# Reading a minibinder interface through its mutants

The target was an ABC transporter from Sphingomonadaceae, possibly a single domain of it.

Target sequence: MTAKFATLLARTALIGAASLSLAGCISFGPKPPPTLMSLHAITPVAAGAVRTSDDAHAVNVMMPSAPPTLVTQRVMVQAGPNSIAYLKDALWAATPAVLMRGLLAETIEAKTGRFVPETRFTGIQPDLRLSGSLVAFGLDGPGKAVIVTYDGNIARSGSDRIETRRFTARVPVSSEEPQIVGMALDQAANQVAGEVADWIGSH

Starting binder sequence: SPKYYTEEQVEEEHERNKRELEEYYKAKVAELKRRGGDYAEMIRKLKEYLDEYKKTDNLVYRIAFLKLAAQ

Co-folded model of the target and the binder:
């Protein structure tokens, strides 16, 4: 009895010590995160241009609202009709709404010549306001394409009219690799931003 | 298919990453104190990046933390 009990305890202790040893041999520190992805304007503001502006020649681009599934630095995947998931190893530098607002602001300024103040800027009060919702910003898994959908609203100071329009772009992907999906989303986002800028420019 | 994360898995990974960075911070501070010398500003910046990461969930602060800790 004592010899068998001592042998069982020794085996248990050896297994426990081996487990602790393996845990103690973990990698040094947290692993660095993968490369972060961003959006880049295909129509950028030209360097060196000096511009002046006022309320009539500016537009206030509001931060888009987004559903909770897009309040993330991960790439959302529509995995099926009623199934939402997230792409592995694909991370944005900020949330999609933040990135999209930045892309919209730069694209609108470049294409229309209107000044787009930062959200905290208080030097002018633009007559024109763009508000909106980021409805889709991710991968259609079954459809093998990325989708960007933005619902925009234009309002002007002194008018009770609100003009609304849905913009959508769909870009096929050859695979679900993070770099391919990220580049396709950048392309789709730029198509939407260009169309929104053209829409603003007609106002 | 195991090629996607669920929302629950994303949240679990996020919370695990916060805990891991907190534990790494504690270990790094202990290491720096054992070295001797003046690391007070580095420790302050590491704490600032950790706190911003925990508060905002923004990975930019985790990157800044890890870059500083590697010096």
């Amino acid at each position: 009895m004592t010899a068998k009990f001592a042998t069982l305890l020794a085996r248990t202790a050896l297994i426990g010590a081996a487990s602790l040893s393996l845990a103690g041999c973990i990698s040094f520190g947290p692993k660095p995160p993968p490369t972060l992805m961003s959006l880049h304007a295909i129509t950028p503001v030209a360097a060196g241009a000096v511009r002046t502006s006022d309320d009539a020649h500016a537009v206030n681009v509001m931060m888009p609202s987004a559903p909770p599934t897009l309040v993330t630095q991960r790439v959302m995947v529509q995995a099926g009709p009623n199934s939402i998931a997230y792409l592995k190893d694909a991370l944005w530098a900020a949330t999609p709404a933040v990135l999209m607002r930045g892309l919209l602001a730069e694209t609108i300024e470049a294409k229309t010549g209107r000044f787009v103040p930062e959200t905290r800027f208080t030097g002018i009060q633009p007559d024109l306001r763009l508000s909106g919702s980021l409805v889709a910003f991710g991968l259609d898994g079954p459809g093998k394409a990325v989708i960007v959908t933005y619902d925009g609203n234009i309002a002007r100071s002194g008018s009770d009219r609100i003009e609304t329009r849905r913009f959508t772009a769909r870009v096929p992907v050859s695979s679900e690799e993070p770099q391919i999906v990220g580049m396709a989303l950048d392309q789709a986002a730029n198509q939407v931003a260009g169309e929104v800028a053209d829409w603003i420019g007609s106002h | 298919s195991p090629k996607y994360y669920t929302e629950e898995q994303v949240e679990e990974e996020h919370e695990r990453n916060k805990r891991e960075l907190e534990e790494y911070y504690k270990a790094k501070v202990a290491e720096l104190k054992r070295r001797g010398g003046d690391y007070a500003e580095m420790i302050r910046k590491l704490k600032e990046y950790l706190d911003e990461y925990k508060k905002t969930d923004n990975l930019v602060y985790r990157i800044a933390f890890l870059k500083l800790a590697a010096q």

Nothing here was measured: every structure and every effect on binding is a computed prediction.

## Helix 3 and the N-terminal segment

The first mutant carried L59V, in binder helix 3, and ranked far higher than the start. The starting design could not be placed reliably on the target, whereas Val59 sat against target Pro33, Leu36 and Gln73, with a backbone hydrogen bond to Gln73. Valine may fit this spot more easily than leucine, but without an earlier pose to compare, that is a guess. This mutant became the current lead.

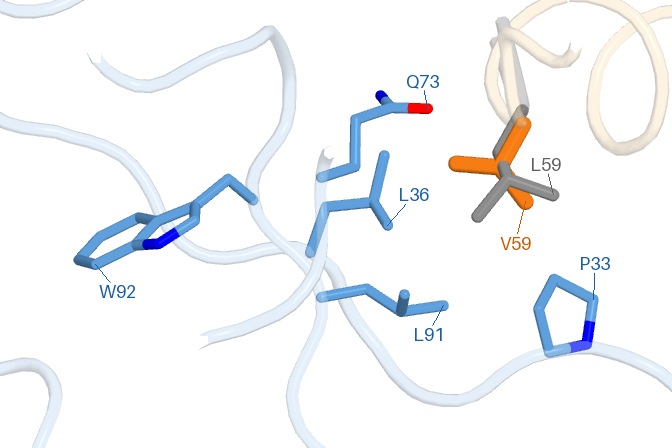
L59V beside target Pro33, Leu36 and Gln73, with the old side chain in gray, the new one in orange and target residues in blue. Dashes in these pictures mark polar contacts in a single prediction; the text goes by what most predictions agree on, which may be fewer bonds.

With Y4L in the N-terminal loop and L66M in helix 3, predicted affinity fell. Binder Tyr4 had lain across target Val77, Ala79, Ala85, Leu87 and Glu176, hydrogen bonding to the last. Leucine lost both Ala79 and Glu176, and binder Lys3 gave up its salt bridge to Glu176. Binder Met66 kept the contact with target Pro30, so position 4 was the likelier cause, although the mutations were not separated.

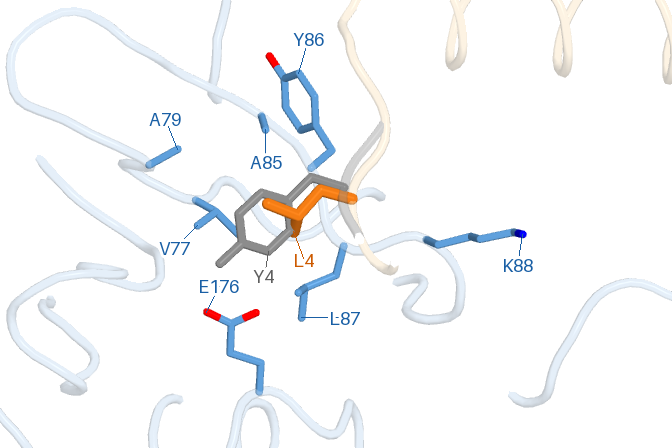
Y4L with target Val77, Ala79, Ala85, Leu87 and Glu176.

Pairing T6I and E7Y, where the loop enters helix 1, weakened predicted binding. Binder residue 6 still only grazed target Tyr86, while the new Tyr7 leaned on it more fully. Farther away, binder Val59 lost target Pro33. The added aromatic contact brought no net benefit, and the blame could not be assigned to either mutation.

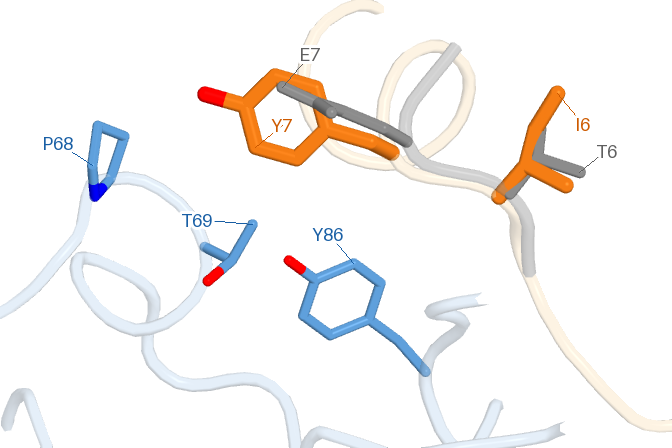
T6I and E7Y near target Pro68, Thr69 and Tyr86.

The mutant combining Y4Q and E7A ranked far lower than the current lead and had no dependable binding pose. Binder Glu7 had only brushed target Tyr86, whereas Tyr4 had covered a hydrophobic patch on the target's strands. Replacing that ring with a flexible, polar side chain was the more plausible cause, though E7A may have contributed.

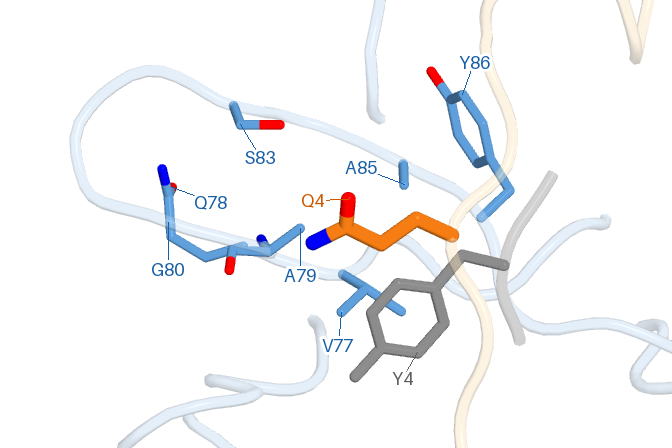
Y4Q laid onto the earlier design's pose, near target Val77, Ala79 and Ala85.

## Around target Pro30 and Arg74

E20W, in helix 1, lowered predicted affinity. The glutamate had scarcely reached target Pro30, and tryptophan rested on both Pro30 and Phe28. However, binder Tyr24 lost target Pro30, binder Val59 lost its packing against target Gln73, and binder Arg62 lost its hydrogen bond to the target Lys31 backbone. The bulky ring seemingly made its own contacts at the expense of others.

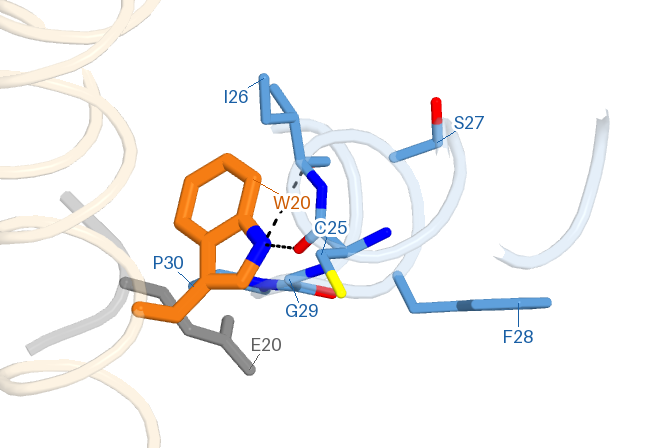
E20W alongside target Phe28, Gly29 and Pro30.

Y5Q, in the N-terminal loop, raised predicted affinity. Tyrosine had leaned on target Arg74, whereas glutamine hydrogen bonded to it, keeping both the contact with target Lys88 and the backbone pairing with target Tyr86. Binder Lys3 also gained a backbone hydrogen bond with Lys88, while losing its salt bridge to target Glu176. An amide oxygen is a good acceptor for arginine, which may explain the gain. Y5Q joined the current lead.

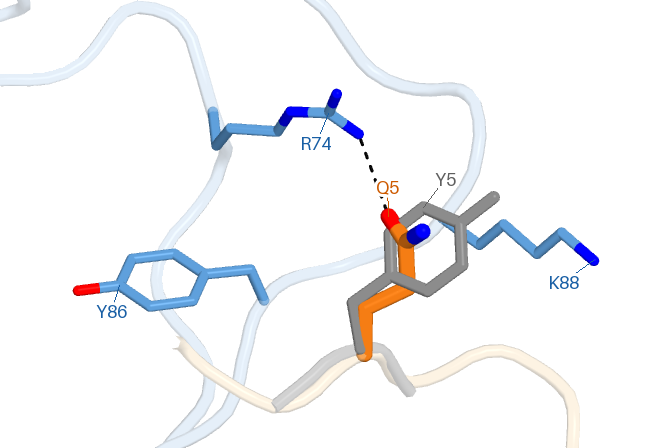
Y5Q among target Arg74, Tyr86 and Lys88.

Predicted binding was weaker with E20M in helix 1 and R62K in helix 3. Neither new side chain held a lasting contact, so both Glu20's light touch on target Pro30 and Arg62's hydrogen bond to the target Lys31 backbone disappeared. Lysine's shorter reach may have mattered, but its effect was not isolated.

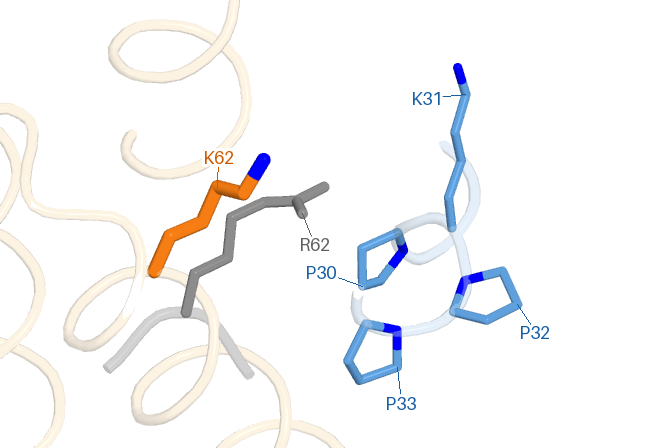
R62K beside the target stretch from Pro30 to Pro33.

E20Q left predicted affinity about the same, and was not kept. Glutamine skimmed target Pro30 just as glutamate had, suggesting that the charge at binder position 20 mattered little in this lead.

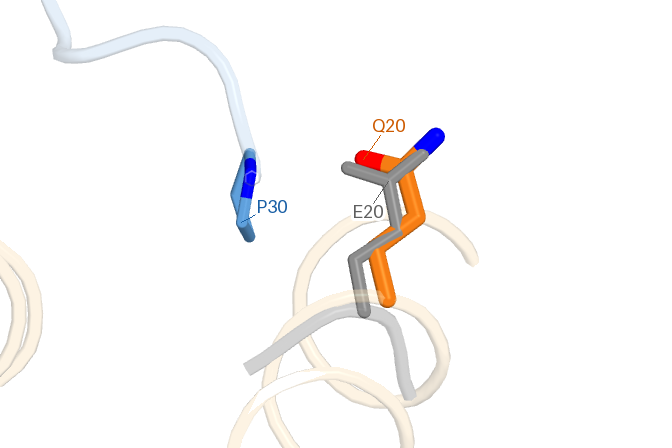
E20Q next to target Pro30.

The helix 1 mutant E13Y ranked lower. Binder Glu13 had formed a salt bridge with target Arg74, and tyrosine merely lay against that arginine. This ring's contact apparently did not repay the loss of the charge pair.

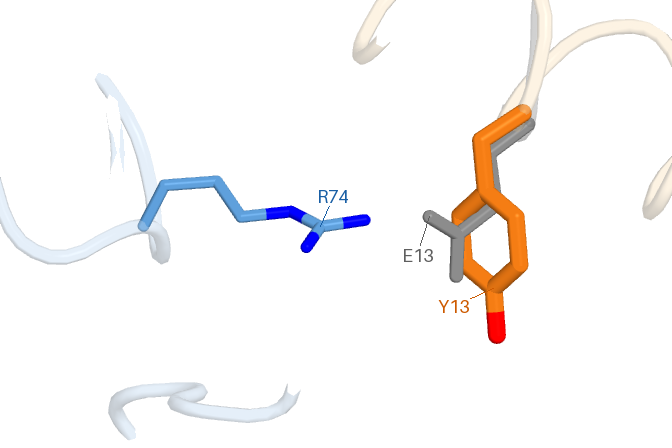
E13Y next to target Arg74.

## Target Gln73, the proline-rich loop and their surroundings

Together, N58D in the loop before helix 3 and A69V within that helix strengthened predicted binding. Binder Asp58 kept asparagine's hydrogen bond to target Gln73. Val69 reached target Pro30, where alanine had made no stable contact, while binder Leu66 left that proline. Binder Glu20 gained a salt bridge to target Lys31, binder Tyr24 a hydrogen bond to that lysine's backbone, and binder Ile63 a contact with target Pro34. The proline-rich loop appeared better seated, although neither mutation could be credited alone. Both were carried forward.

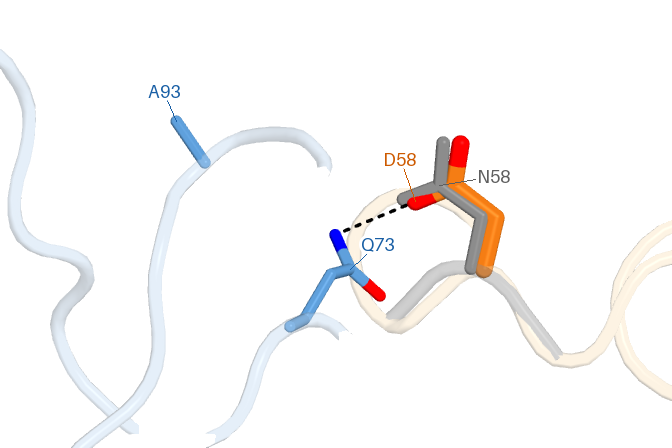
N58D with target Gln73 and Ala93.

After I63V, in helix 3, predicted affinity rose. Valine met the same target residues as isoleucine, namely Pro33, Pro34 and Leu36, and binder Val59 gained a contact with target Leu91. Trimming a methyl group may have let the helix settle more snugly while preserving its hydrophobic face. This mutant became the current lead.

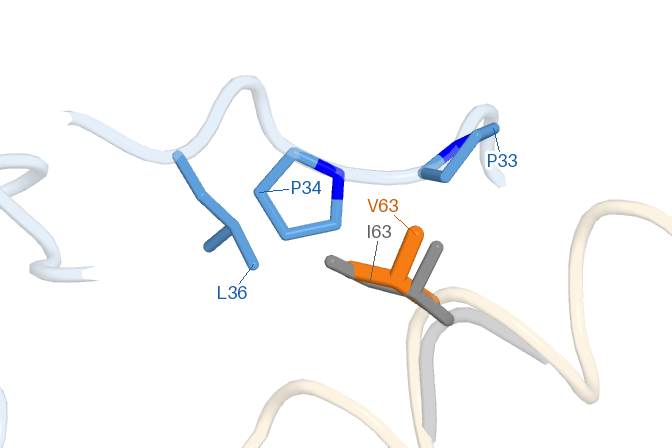
I63V against target Pro33, Pro34 and Leu36.

V59Q ranked about level with the current lead, so valine stayed. Glutamine retained the packing against target Gln73 and Leu91, as well as the hydrogen bond to Gln73, which came from the binder's backbone and needed no particular side chain. Since this longer residue was tolerated, size alone probably did not explain the earlier result with leucine.

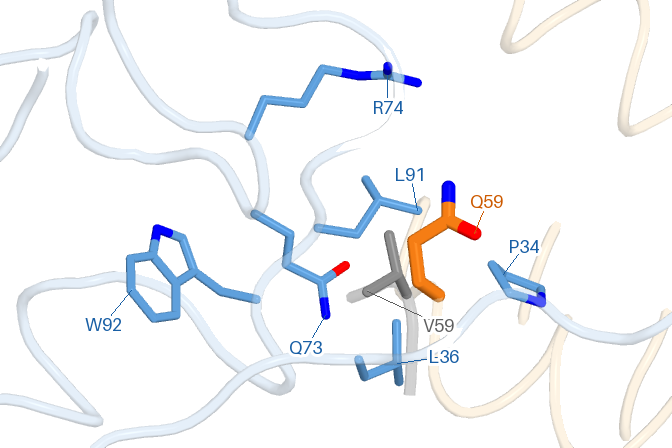
V59Q among target Leu36, Gln73 and Leu91.

Predicted binding was essentially unchanged by Y24D, in helix 1, and the mutation was not retained. Aspartate still touched target Pro30 but lost the hydrogen bond to the target Lys31 backbone. Binder Arg16 came near the like-charged Lys31, and binder Val63 lost target Pro33. These changes looked unfavorable, so the contacts did not explain the neutral result.

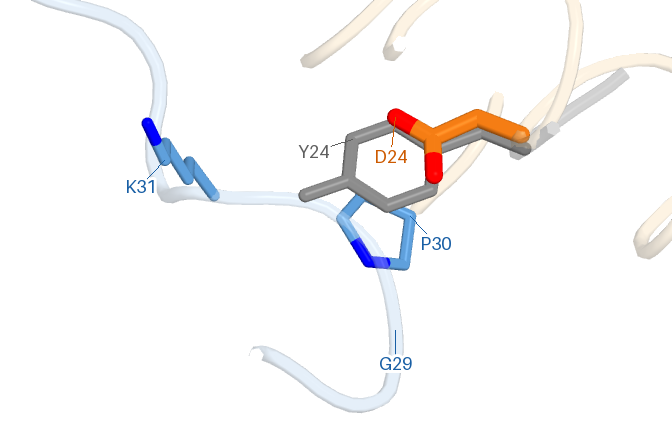
Y24D near target Gly29, Pro30 and Lys31.

With D57A in the loop before helix 3 and L66K in the helix, predicted affinity fell steeply, and no reliable pose emerged. Binder Asp57 had made only glancing contact with target Gln73, while Leu66 had rested on target Pro33. A charged lysine may suit that nonpolar ring poorly, or losing the aspartate may have disturbed the binder's loop; this mutant could not distinguish the two.

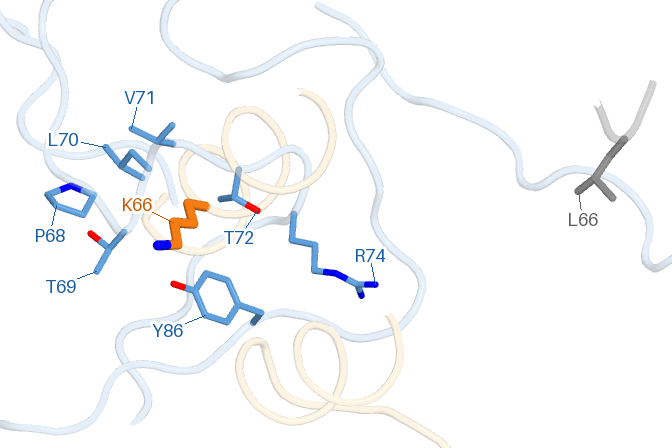
L66K laid onto the earlier design's pose, with target Pro68 to Thr72, Arg74 and Tyr86.

D58L made predicted binding far weaker. Leucine still touched target Gln73, but its side chain could not hydrogen bond to it. Binder Glu20 and Tyr24 also lost their bonds to target Lys31, and binder Val63 lost target Pro34. The polar link at position 58 probably helped position the binder along the proline-rich loop.

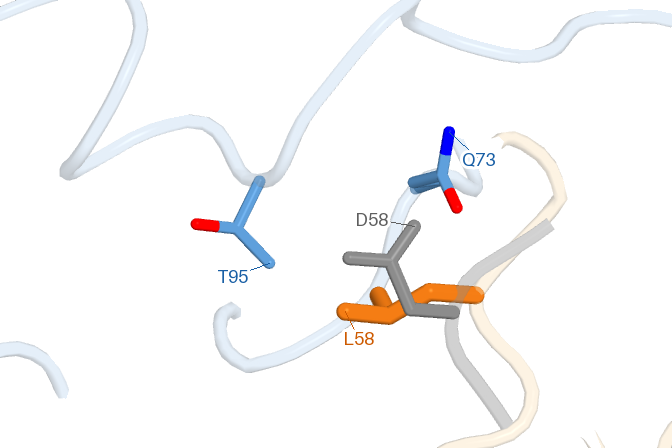
D58L near target Gln73 and Thr95, with the old binder laid onto the new pose.

E13W, in helix 1, made no clear difference to predicted affinity and was not adopted. Tryptophan traded the salt bridge with target Arg74 for packing against Arg74 and Leu91, while binder Val59 lost its own contact with Leu91. The larger ring may have compensated where tyrosine had not, though the two were tested in different leads.

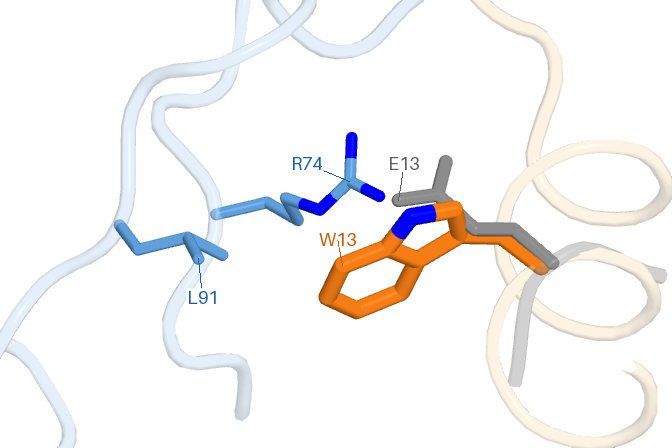
E13W with target Arg74 and Leu91.

## The interface as a whole

The best design combined Y5Q, N58D, L59V, I63V and A69V, and ranked far higher than the start.

Final binder sequence: SPKYQTEEQVEEEHERNKRELEEYYKAKVAELKRRGGDYAEMIRKLKEYLDEYKKTDDVVYRVAFLKLVAQ

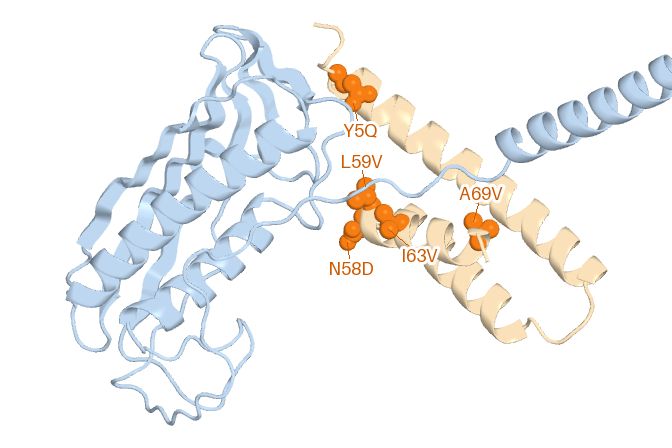
The final complex, with the target in pale blue, the binder in pale orange and side chains that differ from the start as orange spheres.

Along the target's strands, the predictions favored tyrosine at binder position 4, covering target Val77, Ala79, Ala85 and Leu87, flanked by backbone hydrogen bonds from binder positions 3 and 5. Target Arg74 was well served by glutamine at binder position 5 and by glutamate or tryptophan at 13. Target Gln73 called for a small hydrogen-bonding residue at binder position 58, with valine or glutamine at 59. Against the proline-rich loop, the favored design offered nonpolar Val63, Leu66 and Val69, while its Tyr24 proved replaceable.

The predictions argued against leucine at binder position 58 or 59, tyrosine at 13 and tryptophan at 20. Less certainly, because the mutations came in pairs, they also disfavored removing the ring at 4, replacing the arginine at 62 or putting a charge at 66.